Side-chain changes in a nanobody against a Frigoribacterium DUF3887 protein

The target is a DUF3887 domain-containing protein from Frigoribacterium.

Target sequence: MTATPTDLGARTEELFRLLADDDVAAVRSRMTPGTARALTPERLDGVWKQVVATTGPLRALRDTTATTRDGRNALARLLASRSTGTVVQTTLVHEAGEWTGRAAFDGQGRVTGLLIVEPGSTDLPF

Starting nanobody, numbered sequentially along the chain: QVQLQESGGGLVQPGGSLRLSCAASGFTISGYRMSWVRQAPGEGREWVSYISGSDGRTHYADSVKGRFTIARDNVKNTLYLLMDSLKSDDTAVYYCARIAYYYLSSDGVKGPGVWGQGTQVTVSS

Folding the sequences together gives this model.
Amino acid sequence: MTATPTDLGARTEELFRLLADDDVAAVRSRMTPGTARALTPERLDGVWKQVVATTGPLRALRDTTATTRDGRNALARLLASRSTGTVVQTTLVHEAGEWTGRAAFDGQGRVTGLLIVEPGSTDLPF
Amino acid sequence: QVQLQESGGGLVQPGGSLRLSCAASGFTISGYRMSWVRQAPGEGREWVSYISGSDGRTHYADSVKGRFTIARDNVKNTLYLLMDSLKSDDTAVYYCARIAYYYLSSDGVKGPGVWGQGTQVTVSS
């Protein structure tokens, strides 16, 4: 059964809520094997702690939408990376500000990547 | 090389003022969300203030609103924290940070933030 955009929206919101709850095992269980192997529990926890240290805890998710890939060259060149597939974007509303969150999915609905970036960022790898 | 170096800390009496500086090298601060974060002894890191890279709007923790001002000087490539009406509770090491993007994939984590080494602020009578 193929995941719909609405299903992937709900999965994206759940993914960020699980990350905010420090349930890194649940976050990793939704990823492809290659992505999960690279994103150890320590790495995921470390990223989220930095986000919280700079903007406080997550309070809400807003404006979750499925979108097309935007692999603009500037950031992709900087990161030396590429990704494909369906992308879902949401707004992470933190105590002290907002981030744009994006989750990339493969054709089986598994997570291949996450982005947490300043709102209004362009040239995103997905 | 991308670096941040804080300065301007010191010992001050309650009610006093200090100005912290954060000199950036290896990148232009006007394009990034830049933050001040502090850590008191035995505590975790607490965000203090940040300035948005895109529109320059400023944000403050409730504990410092009305007393602290964040600013940047794009000519000197330097971030500032002007601290007024200091209290003993403001005693901490103050860090400057470039808030980065976080790209997480099968290639691991890219874009971790850049942090300075910190400057000590001590408020005591």

All structures and binding changes described here are a computer model's predictions, not experimental observations.

1. What happens when V109T puts a hydroxyl group into the starting nanobody's CDR3 loop? Prediction: The mutant ranks lower, and the start remains the running best. Binder V109 rests against target R43 and V47. Threonine has a similar shape but is more polar, which may suit that patch less well, though the mutant's modelled position is too uncertain to confirm this.

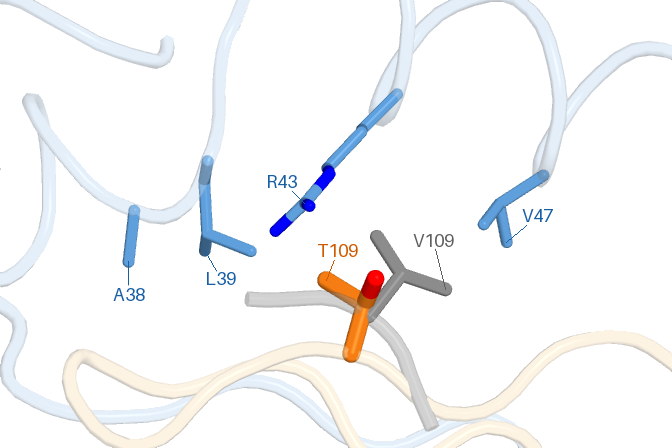
V109T beside target A38, L39, R43 and V47, with the old side chain gray, the new one orange and target residues blue. Dashes in these pictures mark polar contacts in a single prediction; a bond that most other predictions lack is treated as absent in the text.

2. How does Y32K/D107S/P112N, spanning CDR1 and CDR3, compare? Prediction: It comes out far ahead and becomes the running best. All three original residues only graze the target. Binder S107 still brushes target A38, while K32 and N112 have no stable partners. Elsewhere, binder R33 gains contact with target W99, and binder S35 meets target T54 and hydrogen-bonds to its backbone. Binder Y102 loses its hydrogen bond to target Q50 and its packing against I116. The benefit may be indirect, and no single change can be credited.

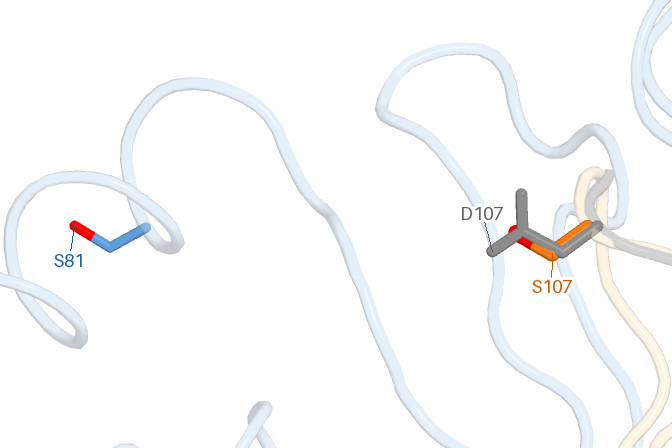
D107S, shown with target S81.

3. What does the much larger side chain of A100W do in CDR3? Prediction: The calculation favors it, and it is carried forward. Alanine and tryptophan both make a backbone-to-backbone hydrogen bond with target E118. The new contacts lie elsewhere: binder W47 reaches target T55 and G56, and binder Y50 reaches target G97. The tryptophan may therefore act by adjusting how the nanobody sits.

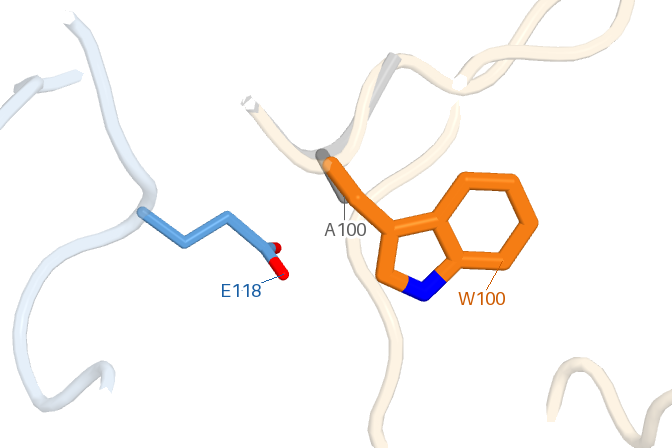
A100W, shown with target E118.

4. How does Y50F/Y101W/L104I fare, with each residue replaced by a chemical relative? Prediction: It falls far behind the running best. In CDR2, binder F50 keeps target T55 and A96 but loses G97. In CDR3, W101 still meets target V117, and I104 retains target L39 and L114, including the backbone hydrogen bond. Binder I99 loses target Q50, and binder Y103 trades target V117 for F126. These modest shifts neither explain so large a drop nor single out one change.

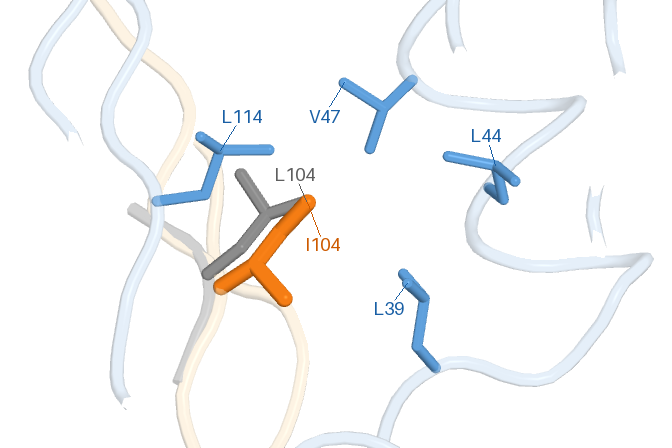
L104I among target L39, L44, V47 and L114.

5. What follows from R33Y/G108M/V109Y? Prediction: The mutant is strongly disfavored by the calculation. In the running best, CDR1 residue R33 forms a salt bridge with target E118, hydrogen-bonds to the backbone of target E98 and lies against target W99. Binder G108 and V109 sit near target R43. The mutant cannot be placed reliably, so its contacts are unknown. Both the lost charge and the added bulk in CDR3 are plausible causes.

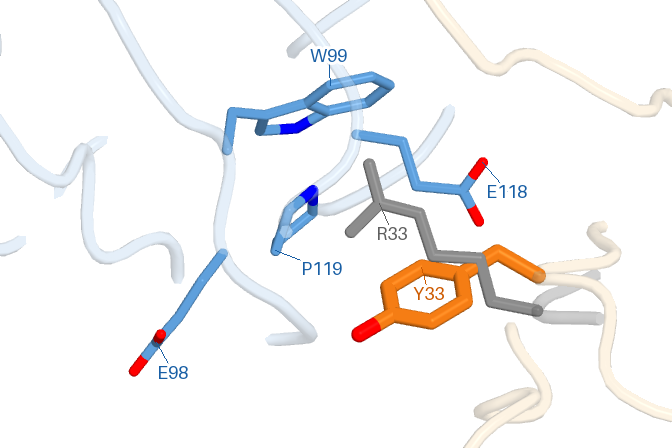
R33Y near target E98, W99, E118 and P119.

6. Where does Y103I, exchanging a CDR3 ring for a branched side chain, rank? Prediction: It ranks far lower than the running best. Binder Y103 spans target L115, V117 and P125, whereas isoleucine reaches only L115 and P125. This suggests that hydrophobicity alone is not enough, and that the patch suits the breadth of an aromatic ring.

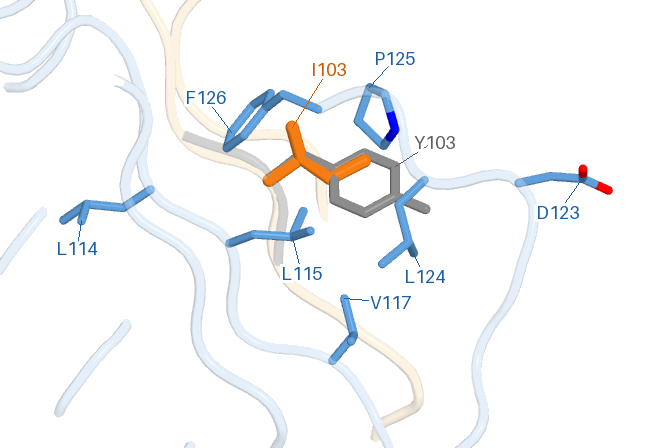
Y103I with target residues including L115, V117, P125 and F126.

7. What is the effect of S35R/R98K/I99L, in CDR1 and at the start of CDR3? Prediction: It comes out far behind. Much is preserved: binder R35 keeps the contacts with target T54, binder K98 keeps a salt bridge to target E118, and binder L99 still meets target T54 and W99, though not Q50. However, binder R33, V37 and W47 lose target W99, A53 and T55, respectively. A long arginine replacing serine might displace its neighbors, but the three changes cannot be separated.

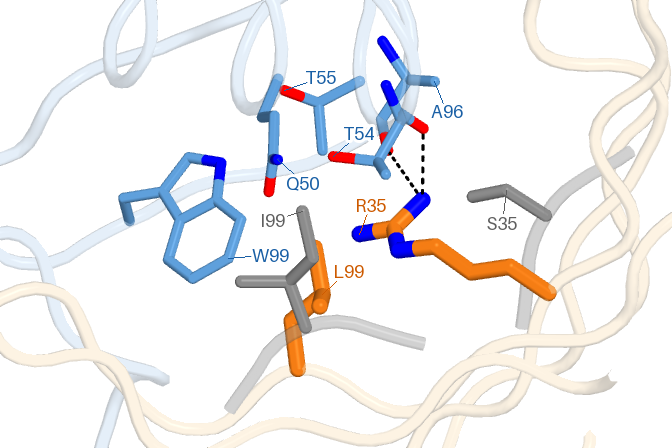
I99L and S35R with target Q50, T54, T55, A96 and W99.

8. How does the flexible side chain of Y102M do in CDR3? Prediction: The calculation disfavors it. Binder Y102 lies against V47, Q50 and V51 on a target helix. Methionine keeps the backbone hydrogen bond to target I116 and adds packing with target W99 and I116, but gives up Q50, as does binder W115. The ring may fit the helix better, and new contacts do not necessarily mean stronger predicted binding.

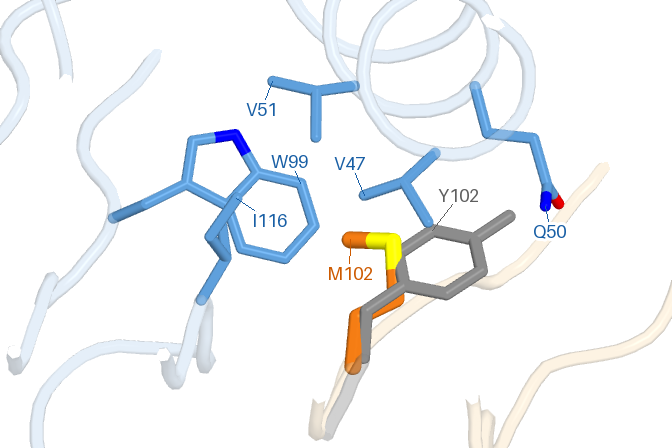
Y102M among target V47, Q50, V51, W99 and I116.

9. What happens when R33S places a small polar residue in CDR1? Prediction: The mutant ranks far lower. Serine only skims target E118, and the salt bridge, the hydrogen bond to target E98 and the packing with target W99 all disappear. Since this change is made alone, it suggests that arginine's reach and positive charge matter here.

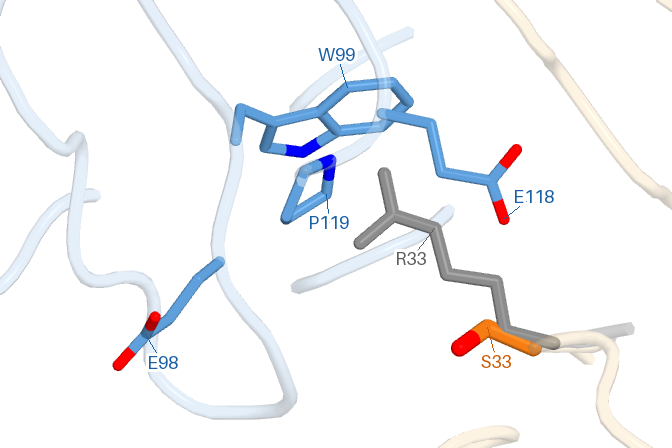
R33S near target E98, W99, E118 and P119.

10. How does the calculation treat L104F, a larger hydrophobic residue in CDR3? Prediction: It is strongly disfavored. Phenylalanine keeps leucine's contacts with target L39 and L114 and adds L44, V47 and I116. Meanwhile, binder Y50, I99 and Y103 lose target G97, Q50 and L115, respectively. The ring may fit this pocket only at the expense of the surrounding interface.

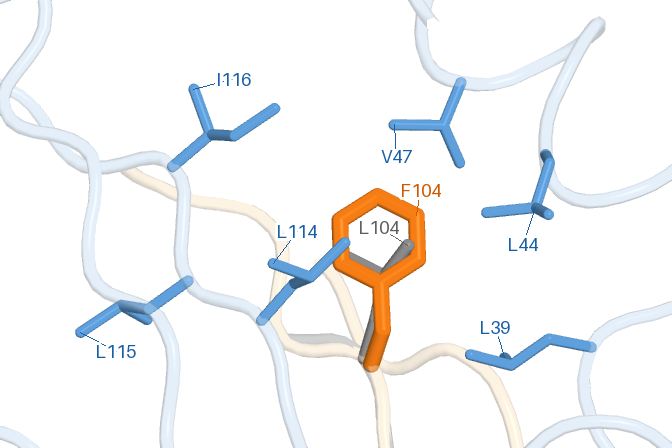
L104F among target L39, L44, V47, L114, L115 and I116.

11. What comes of Y101G, which removes a CDR3 side chain? Prediction: The mutant comes out ahead and becomes the running best. Tyrosine rests on target V117, while glycine only brushes target W99, I116 and V117. Binder I99 also loses target Q50 and T54. The contacts do not explain the gain, although glycine's backbone freedom may let the loop settle with less strain.

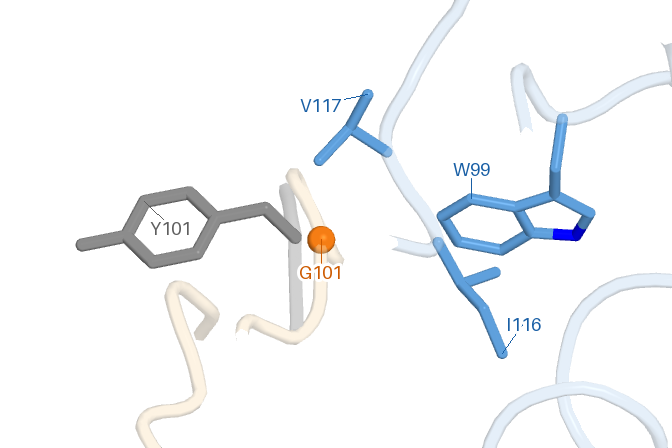
Y101G beside target W99, I116 and V117.

12. What does S106L do by adding a hydrophobic group to CDR3? Prediction: It ranks about level with the running best and is not carried forward. Binder S106 lies loosely near target G34, T35, A38 and T112, and leucine settles against G34. A contact at this edge of the site seems to be worth little.

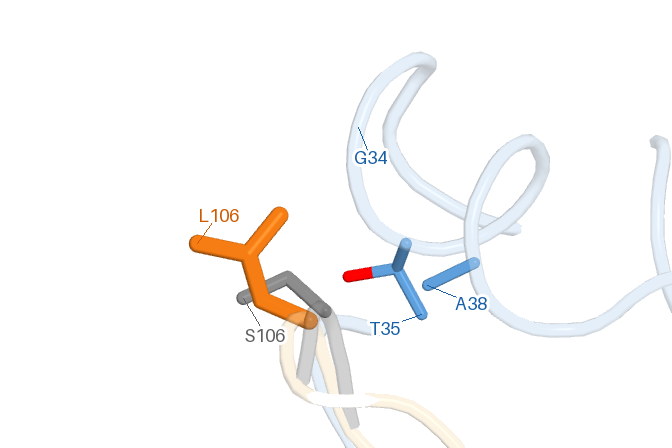
S106L near target G34, T35 and A38.

13. How does G108D fare, placing a negative charge in CDR3 near target R43? Prediction: It comes out far behind. Glycine lightly touches target A38, L39 and R43, but aspartate finds no lasting partner. Binder V109 shifts from target V47 to A38 and L39, and binder S106 meets target T35. The loop appears to rearrange, perhaps because its original shape needs glycine.

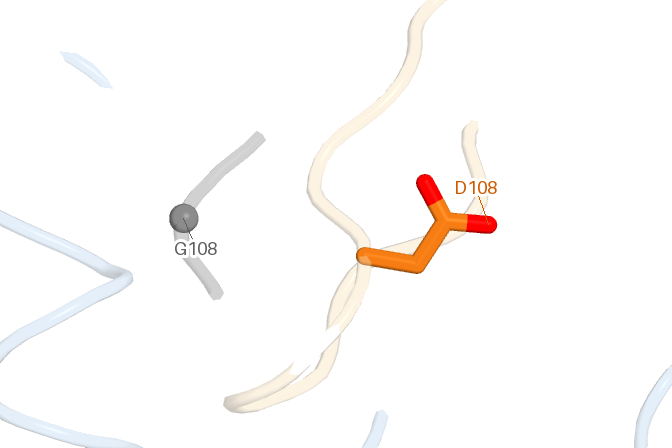
G108D, with the old binder laid onto the new pose and no target residue close enough to draw.

14. Where does R33L/Y102D/G108N land? Prediction: It ranks far below the running best. No dependable model of the complex emerges, so only the old contacts offer clues. Leucine cannot replace binder R33's salt bridge to target E118, aspartate brings charge where binder Y102 meets target V47 and V51, and asparagine replaces the glycine near target A38. Any of these could contribute.

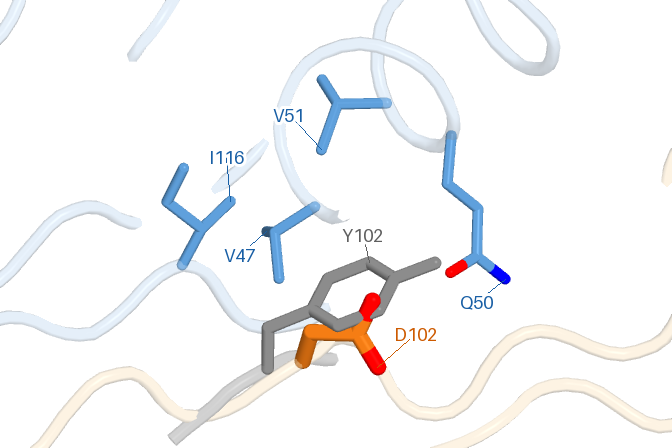
Y102D with target V47, Q50, V51 and I116.

15. What results from R33S/I99F/V109T? Prediction: The calculation strongly disfavors it. Binder S33 again loses arginine's bonds to target E98 and E118. Binder F99 moves from target W99 to Q50 and T54, both of which binder W115 loses, while binder T109 keeps target R43 and V47. R33S and V109T each rank lower alone in earlier designs, so the part played by I99F is unclear.

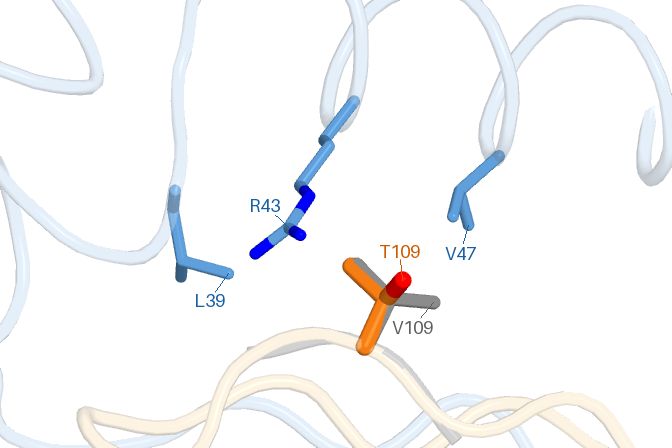
V109T beside target L39, R43 and V47.

The overall best is mutant 11, which carries Y32K/A100W/Y101G/D107S/P112N. It comes out far ahead of the start in the prediction, and its interface is modelled with confidence.

Final sequence: QVQLQESGGGLVQPGGSLRLSCAASGFTISGKRMSWVRQAPGEGREWVSYISGSDGRTHYADSVKGRFTIARDNVKNTLYLLMDSLKSDDTAVYYCARIWGYYLSSSGVKGNGVWGQGTQVTVSS

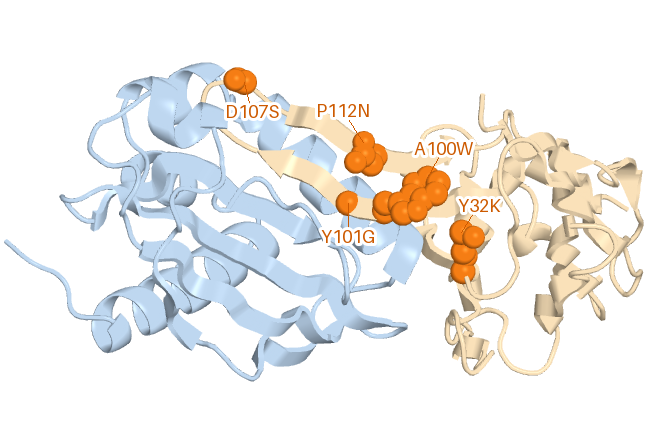
The whole final complex, with the target pale blue, the binder pale orange and side chains that differ from the start as orange spheres.

Against this target, the predictions favor a CDR3 whose backbone pairs with the target's, through hydrogen bonds from binder positions 100, 102 and 104 to target E118, I116 and L114. Along that stretch they prefer tryptophan at 100, glycine at 101, tyrosine at 102 against the target helix, tyrosine at 103 across target L115, V117 and P125, and leucine at 104 against target L39, V47 and L114. Further along the loop, they favor glycine at 108 and nonpolar valine at 109.

They also favor a long, positive arginine at binder position 33, which joins binder R98 in pairing with target E118. Binder S35, V37, W47, Y50 and W115 complete the surface around target T54 and A96, though none is varied alone. The changes to avoid, according to the calculation, are removing the binder's arginine at 33, replacing the rings at 102 or 103, enlarging 104 to phenylalanine, and putting aspartate at 108 or threonine at 109.